The target is a DUF192 domain-containing protein from Alphaproteobacteria. Its binding site is made mostly of loops, along with a short stretch of helix and a few strand residues, and it mixes hydrophobic side chains with charged and polar ones.

The target sequence: MQRVAVAFVVMLTASLSATAAEVQPLEIVTKSGVHVFSVEMAKTEQERATGLMYRKELAEGRGMLFDFSPEQQVSMWMKNTFIPLDMIFIRSDGRILRIAENTEPHSEKIISSGGLAKGVLEVIGGTARKYGIQAGDRVAHPLFGTR

The binder is an antibody Fv, which starts as: VH: EVQLVESGGGLVQPGGSLRLSCAASGFTLSFYGMNWVRQAPGKGLEWVGEIKNKDDGYTTHYAESVKGRFTISRDDSKNSLYLQMNSLKTEDTAVYYCARSTNIPGRVIGYIGSLDPWGQGTTVTVSS VL: DIVMTQTPLSLSVTPGQPASISCKSSQSLVNKHGFTLLNWVLQKPGQSPQRLIYEVSNRFSGVPDRFSGSGSGTDFTLKISRVEAEDVGVYYCMQSLEYPTFGQGTKLEIK

Structure prediction before any mutation:
Amino acid sequence: MQRVAVAFVVMLTASLSATAAEVQPLEIVTKSGVHVFSVEMAKTEQERATGLMYRKELAEGRGMLFDFSPEQQVSMWMKNTFIPLDMIFIRSDGRILRIAENTEPHSEKIISSGGLAKGVLEVIGGTARKYGIQAGDRVAHPLFGTR
Amino acid sequence: EVQLVESGGGLVQPGGSLRLSCAASGFTLSFYGMNWVRQAPGKGLEWVGEIKNKDDGYTTHYAESVKGRFTISRDDSKNSLYLQMNSLKTEDTAVYYCARSTNIPGRVIGYIGSLDPWGQGTTVTVSS
Amino acid sequence: DIVMTQTPLSLSVTPGQPASISCKSSQSLVNKHGFTLLNWVLQKPGQSPQRLIYEVSNRFSGVPDRFSGSGSGTDFTLKISRVEAEDVGVYYCMQSLEYPTFGQGTKLEIK
């Protein structure tokens, strides 16, 4: 009860703080056009560890960009994550390495980048399919030196 | 820099009590499980106990040799870990280390199942 | 308790020669996610313990590539391909499947 209540309060304040925290534009260039997102940044170990845990919703066009500088193998899961997400693993040059689509809420199955990633973009599940986002597409954001 | 520093060691008579402290810096303590590990003179490493992180309810576990006599606590607001040692025995004589679990604290999987960092240790001598 | 048994308990090696340390666990160290929770820790003379290898074979950052870990199930090995003077110390295997337990330690010396 207290741990759940404290985590819930922290996630609610982090969610509200995240709207006031660093939010940046990010673009994905696809065959169907350029798609723009407003992303929260997860730069510290603690911010990456929290990620989108406990969020009850994530609006279309919003997301979180995890900064894993320098480029490295990345493994993540959906522990304590209530909403389905697309996890988009991005190389240092801004090219999409791999997409894990519609990840299952609460799942403790490990999802690995399958190569070196400098960033991970998380958006609401189904986004990649809707916009035709594929491996090899270019992400424009300062993290990758592409904007 | 990620760092752990123990303090509070000293000389105590059998049956006495001591309280050890471990000061953490460079990371958010509430995300991590913490451990006490000891090393008797000329001997190997022996795990003493743990306290889980905030998300795991701060539950504690102890080695059988200290159960009922030692209590681990933490104050995340002060970035501090404590070991209360009661009813001390001569076999409790050791260097005591605090060590952070590298357990996965959330969404990202890291150095799974290890202890890092370790503190410098504080010496407890239980002697008449 | 999961018992960790190391052999040998002491090792004297000519500089530049290989060293090998065995660690056996009383039960499998594989967790529900498929990780094998076997670690190696080094304690240099007069120092606190320090990380070396996690999950059987993965070196921590800063650990020289002459250190390698291997094994599966209950049998594990730490190898040093070419021992250097700075490698002197006591090596412990450690399991973390449940509560950490350590092997007895292997003291590595230069002869």

Every structure and change in binding described here is a computational prediction, not an experimental observation. Binder residues carry H: for the heavy chain or L: for the light chain, and target residues have no prefix. Numbering runs sequentially along each chain. Each round edits the parent, meaning the best design so far.

At the start, CDR-H3 supplies most of the interface. H:I104 and H:G106 meet W77, H:R107 reaches E122, H:V108 rests against R48, F68 and M76, and H:I109 lies along S75 to W77 and against I110. CDR-H1 meets the helix at E45 and Q46, while CDR-L1 touches W77, E108 and I110.

## Round 1: H:T28->N and H:G106->I

If the binder takes on H:T28->N and H:G106->I, its engagement with the target is predicted to be severely impaired. In the parent, H:T28 in CDR-H1 only grazes Q46, and H:G106 in CDR-H3 hydrogen bonds to W77 through its backbone. The variant cannot be placed reliably on the target. Isoleucine may crowd a spot suited to tiny, flexible glycine, but this round cannot separate the two edits.

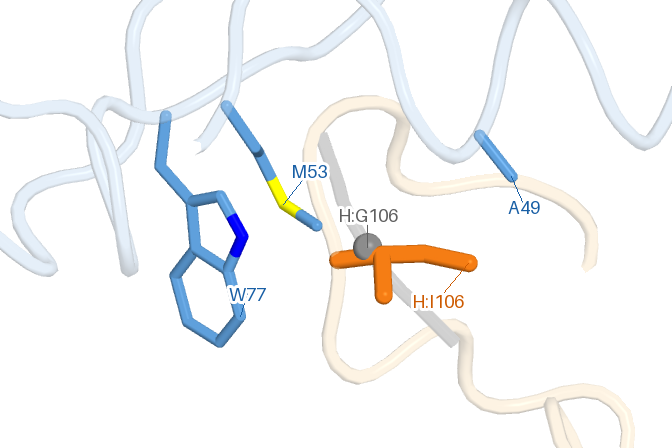
H:G106->I beside A49, M53 and W77, with the old side chain in gray, the new one in orange and target residues in blue. These views use one predicted model apiece and draw its polar contacts as dashes; the text follows the consensus of the predictions, so the two can differ.

## Round 2: H:K54->I and H:R107->Y

From what the model says, pairing H:K54->I with H:R107->Y likely diminishes binding a great deal. H:K54 in CDR-H2 has no lasting contact with the target, whereas H:R107 is deeply involved. It forms a salt bridge with E122, hydrogen bonds to T81 and the W77 backbone, and packs against A49, M53 and M76. Its own backbone pairs with those of A49 and W77. No dependable pose emerges for the variant, and the missing arginine is the natural suspect, though both edits could contribute.

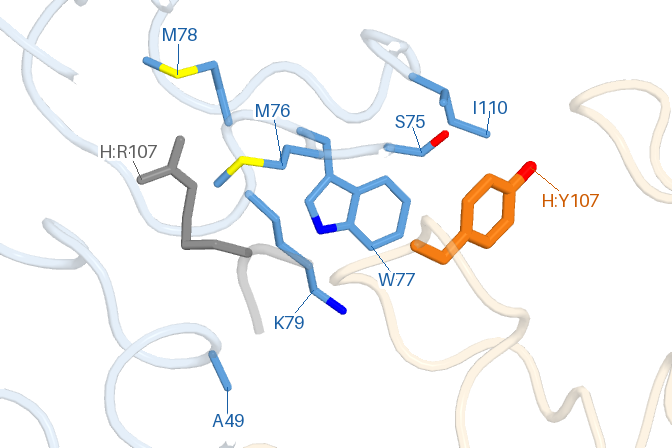
H:R107->Y near A49, M76 and W77, with the variant laid onto the parent's pose.

## Round 3: H:F27->Y and H:R107->Q

When H:F27->Y and H:R107->Q are introduced into the parent, predicted binding declines. H:F27 in CDR-H1 just brushes Q46 beforehand, and the variant's placement is too uncertain to read new contacts from. Glutamine can hydrogen bond, but it is shorter than arginine and has no charge to offer E122. That could explain the drop, although the accompanying edit clouds the picture.

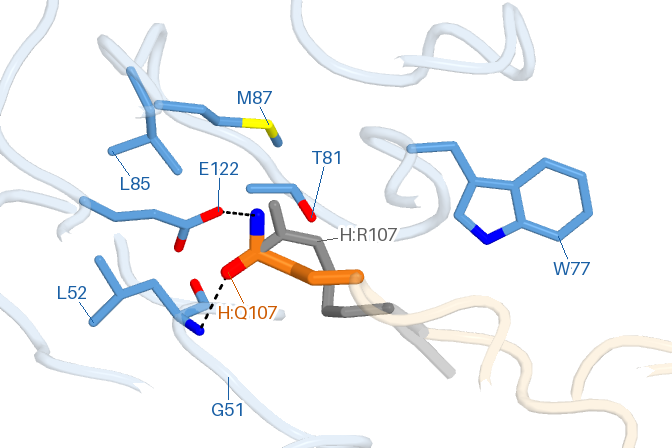
H:R107->Q with target residues including W77, T81 and E122.

## Round 4: H:R107->I

The H:R107->I variant's modelled engagement with the target fades sharply, leaving no trustworthy pose. This time the arginine is the only residue changed. Isoleucine is hydrophobic, like the stem of arginine, but it cannot reproduce the side-chain bonds to T81 and E122. Greasy packing alone seems insufficient here.

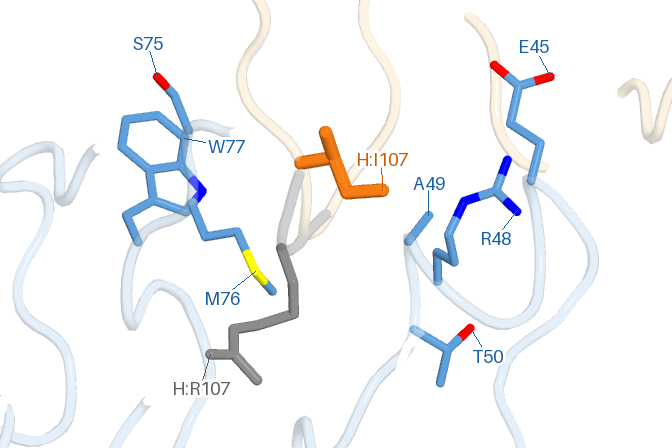
H:R107->I near A49, M76 and W77, with the variant laid onto the parent's pose.

## Round 5: H:R107->W

Modelling H:R107->W suggests far poorer binding to the target, and again the binder finds no convincing position. Tryptophan offers a broad surface and a hydrogen bond donor, but it is rigid and neutral. It probably cannot follow arginine's slender path past M53 and M76 to E122.

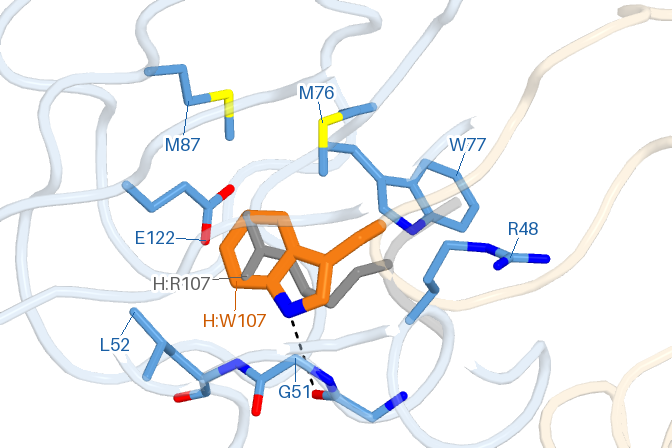
H:R107->W with target residues including M76, W77, M87 and E122.

## Round 6: H:G106->V

With H:G106->V in place, predicted binding is much weaker than for the parent. The pose is too uncertain to tell whether the backbone hydrogen bond to W77 survives. Valine, like the isoleucine of round 1, branches close to the backbone. Both results fit the idea that this part of the loop needs glycine's small size or its unusual backbone freedom.

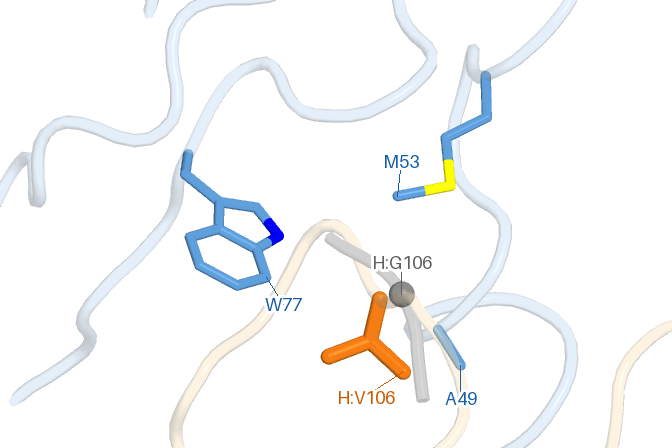
H:G106->V beside A49, M53 and W77.

## Round 7: H:D55->E and H:P105->V

If the binder takes on H:D55->E and H:P105->V, its engagement with the target is expected to be enhanced. In CDR-H2, H:D55 only skims the target's Y54, while H:E55, longer by one carbon, forms a salt bridge with K79. In CDR-H3, H:V105 grazes A49 just as the proline does. Elsewhere, E45 gains a backbone hydrogen bond from H:T28 and packing from H:F31.

The new charge pair may help, and so may freeing the loop from proline's ring, but neither edit can take sole credit. Both carry forward in the new parent.

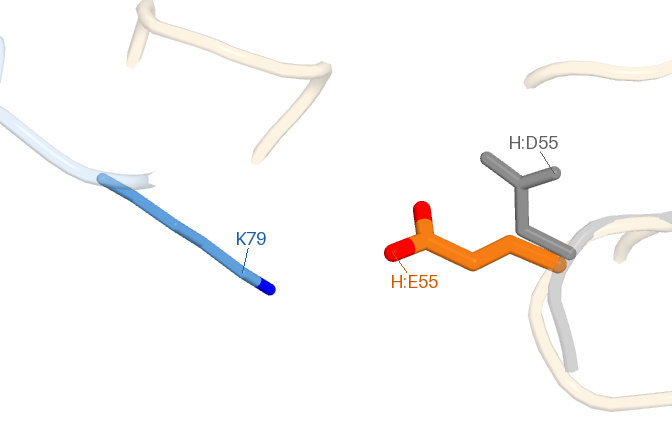
H:D55->E and K79, with the old binder laid onto the new pose.

## Round 8: H:R107->L

From what the model says, H:R107->L likely diminishes binding. Leucine keeps the backbone pairing with A49 and W77 and nestles against A49, T50, G51, M53 and W77. Gone are the E122 salt bridge, the side-chain hydrogen bonds to T81 and W77, and the contact with M76. Since plenty of packing remains, the loss points to arginine's charged tip.

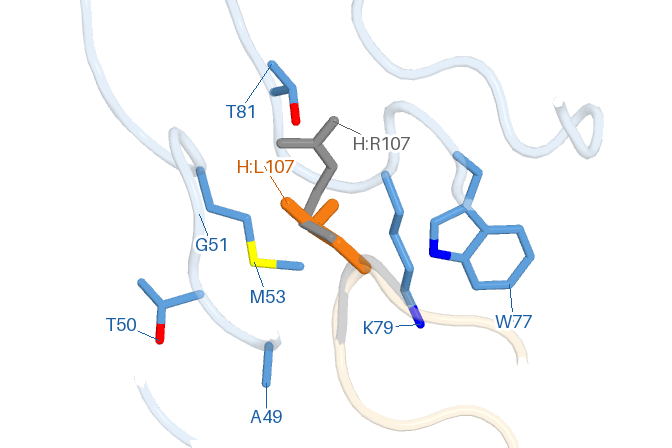
H:R107->L with target residues including A49, M53, W77 and T81.

## Round 9: H:R107->Y

When H:R107->Y is introduced into the parent, computed binding declines steeply, and no reliable pose remains. Unlike in round 2, tyrosine arrives alone, so it is enough to do the damage. Its neutral ring and hydroxyl appear to be a poor substitute for a positive group that engages T81 and E122 together.

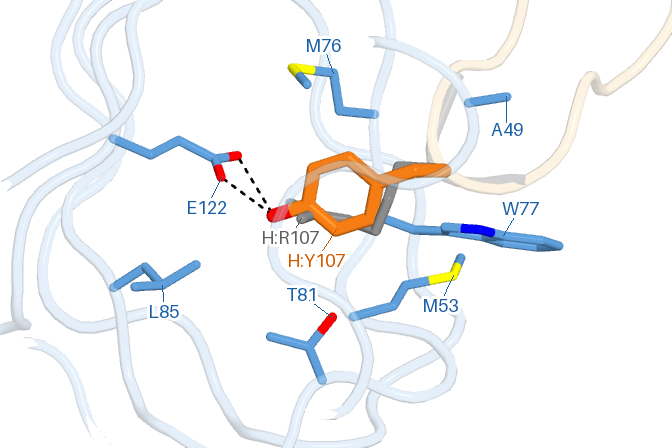
H:R107->Y with target residues including M53, M76, T81 and E122.

## Round 10: L:F35->W

The L:F35->W variant's predicted engagement with the target remains about steady. This CDR-L1 position leans on I110 with either side chain. The larger ring finds no new partner, which suggests that phenylalanine already covers the available hydrophobic surface. The parent keeps L:F35.

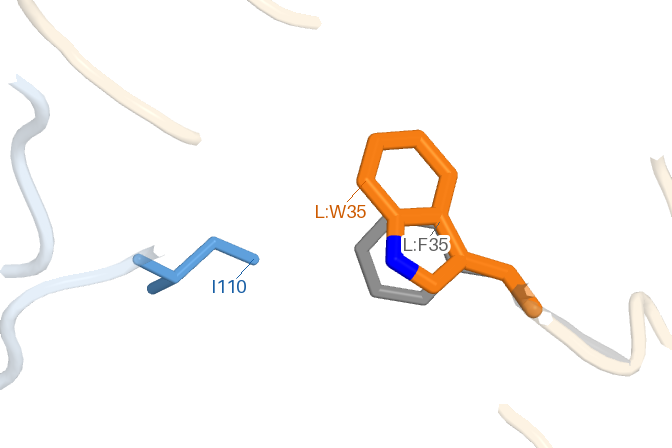
L:F35->W and I110, with the old binder laid onto the new pose.

## Round 11: H:I109->L

Modelling H:I109->L suggests poorer binding to the target. At this CDR-H3 position, both residues pair backbone to backbone with S75 and lie against S75, M76, W77 and I110, so the contacts do not explain the difference. Moving the side chain's branch point might subtly alter the fit or the backbone's preferred shape.

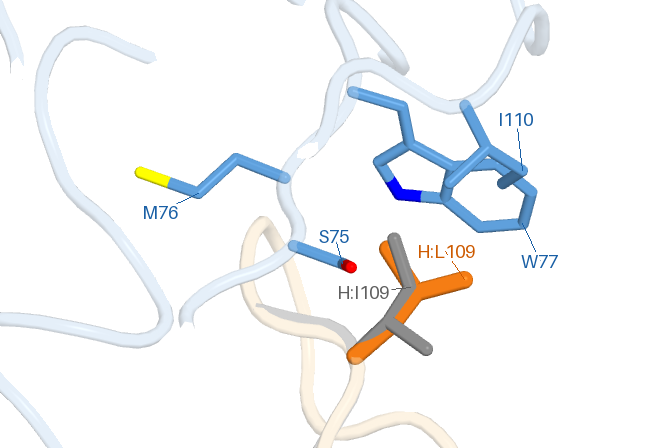
H:I109->L beside S75, M76, W77 and I110.

## Round 12: H:V105->S

With H:V105->S in place, binding is predicted to be weaker than for the parent. Either residue makes only glancing contact with A49, and the changes appear elsewhere. Packing is gained between H:E55 and K79, H:I104 and A49, and H:V108 and M76. However, E45 loses its backbone hydrogen bond from H:T28 and its packing with H:F31 and H:Y32. Valine may act indirectly, shaping CDR-H3 so that CDR-H1 sits well on the helix.

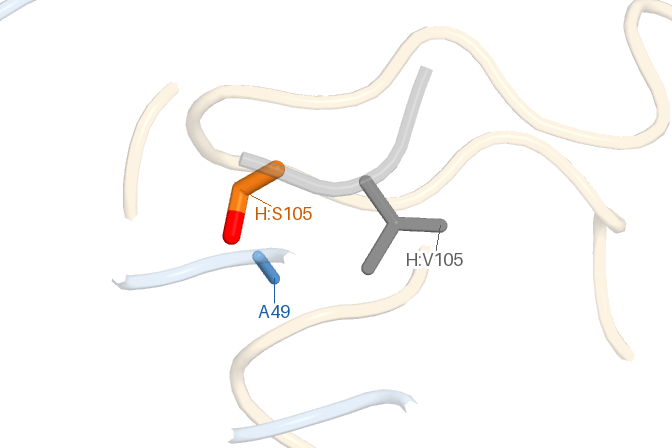
H:V105->S beside A49.

## Round 13: H:G110->L

If the binder takes on H:G110->L, its engagement with the target is predicted to be greatly enhanced. This CDR-H3 glycine has no consistent contact, whereas leucine reaches F68, Q72 and V74. Next door, H:Y111 gains a hydrogen bond to Q72, although H:I109 slips off W77.

Covering the hydrophobic F68 and V74 plausibly outweighs that loss. Unlike H:G106, this glycine seems to have usable space beside it. The variant becomes the parent.

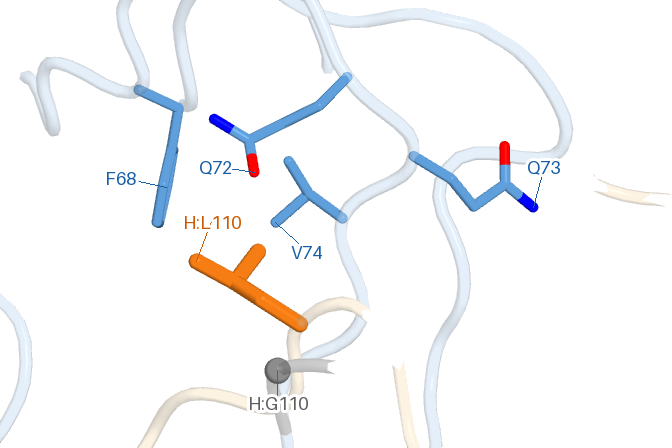
H:G110->L beside F68, Q72, Q73 and V74.

## Round 14: H:Y111->Q

From what the model says, H:Y111->Q likely enhances binding. The CDR-H3 tyrosine both hydrogen bonds to Q72 and presses against it, while glutamine keeps only the hydrogen bond. The contacts alone do not account for the gain, though a flexible amide may meet Q72 more comfortably than a bulky ring. The edit carries forward.

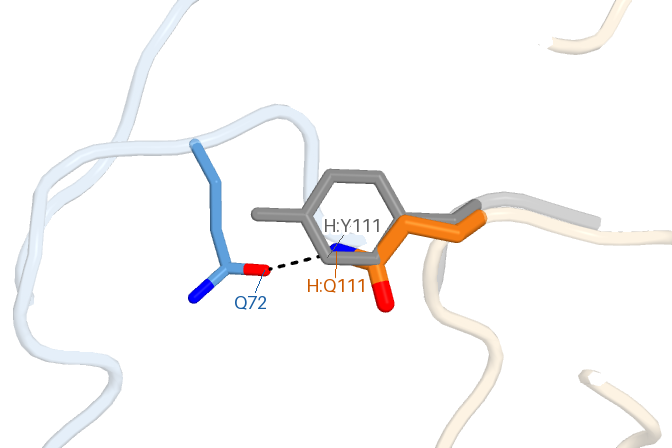
H:Y111->Q beside Q72.

## Round 15: H:Y32->D

When H:Y32->D is introduced into the parent, predicted binding declines sharply. The CDR-H1 tyrosine hydrogen bonds to E45 and rests against it, but aspartate keeps no stable hold on the target. E45 also loses its hydrogen bonds with H:T28 and its packing with H:F31, and a new salt bridge from H:R100 does not make up the difference. Placing a short acidic side chain near a glutamate probably adds repulsion as well as removing a partner.

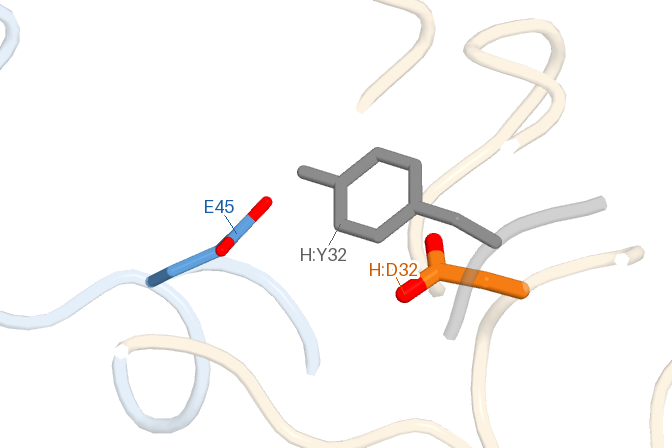
H:Y32->D and E45.

## Round 16: L:F35->R

The L:F35->R variant's computed engagement with the target fades badly. Arginine still touches I110, but across the interface H:F31 leaves A49, and H:L110 leaves F68 and Q72. Since phenylalanine and tryptophan fare alike here, a charged side chain may suit the hydrophobic I110 poorly and shift how the whole binder sits.

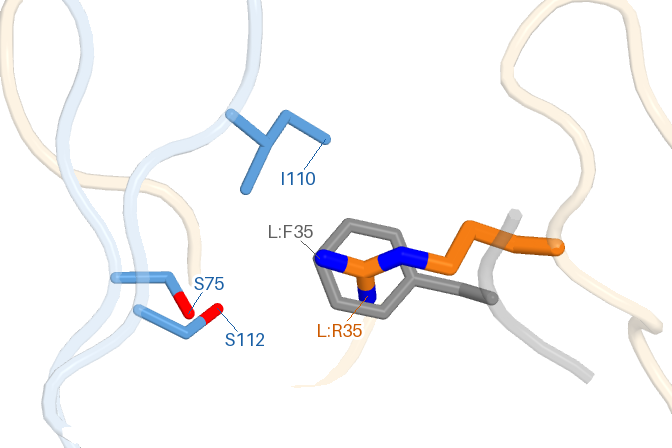
L:F35->R near S75, I110 and S112.

## Round 17: H:F31->L

Modelling H:F31->L suggests much poorer binding to the target. In CDR-H1, leucine contacts E45, Q46 and A49, just as phenylalanine does. The visible loss is in CDR-H3, where H:L110 comes away from F68, Q72 and V74. The flat ring may brace the binder against the helix at an angle that keeps this other patch in reach.

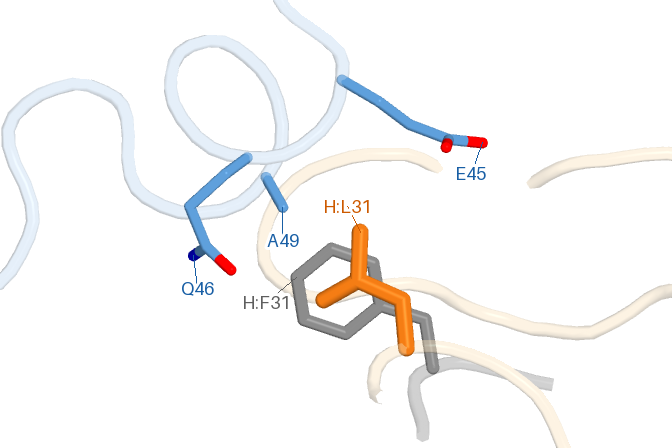
H:F31->L beside E45, Q46 and A49.

## The resulting design

The best design is the one from round 14, which is predicted to bind far better than the start and has a confidently modelled interface. It carries H:D55->E, H:P105->V, H:G110->L and H:Y111->Q.

Its sequence: VH: EVQLVESGGGLVQPGGSLRLSCAASGFTLSFYGMNWVRQAPGKGLEWVGEIKNKEDGYTTHYAESVKGRFTISRDDSKNSLYLQMNSLKTEDTAVYYCARSTNIVGRVILQIGSLDPWGQGTTVTVSS VL: DIVMTQTPLSLSVTPGQPASISCKSSQSLVNKHGFTLLNWVLQKPGQSPQRLIYEVSNRFSGVPDRFSGSGSGTDFTLKISRVEAEDVGVYYCMQSLEYPTFGQGTKLEIK

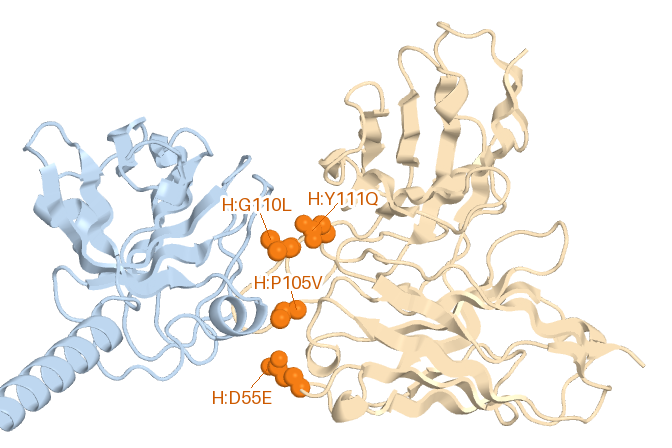
The whole final complex, with the target in pale blue, the binder in pale orange and the side chains that differ from the start as orange spheres.

## What this target wants

The predictions favor a binder anchored by CDR-H3, with arginine at H:107 running past M53 and M76 to meet T81 and E122. Around it, they prefer glycine at H:106 and isoleucine at H:109, whose backbones hydrogen bond to W77 and S75. They also favor a hydrophobic leucine at H:110 to cover F68 and V74, and glutamine at H:111 to partner Q72.

At the edges, the model prefers aromatic residues: phenylalanine at H:31 against the helix, tyrosine at H:32 to bond with E45, and phenylalanine or tryptophan at L:35 against I110. Glutamate at H:55, reaching K79, is favored together with valine at H:105.

The predictions argue against neutral replacements for H:R107, branched side chains at H:106, an acid at H:32 and a positive charge at L:35. Even mild-looking swaps, such as leucine at H:31 or H:109 and serine at H:105, are expected to weaken binding while keeping the edited residue's own contacts, so each edit is best judged across the whole interface.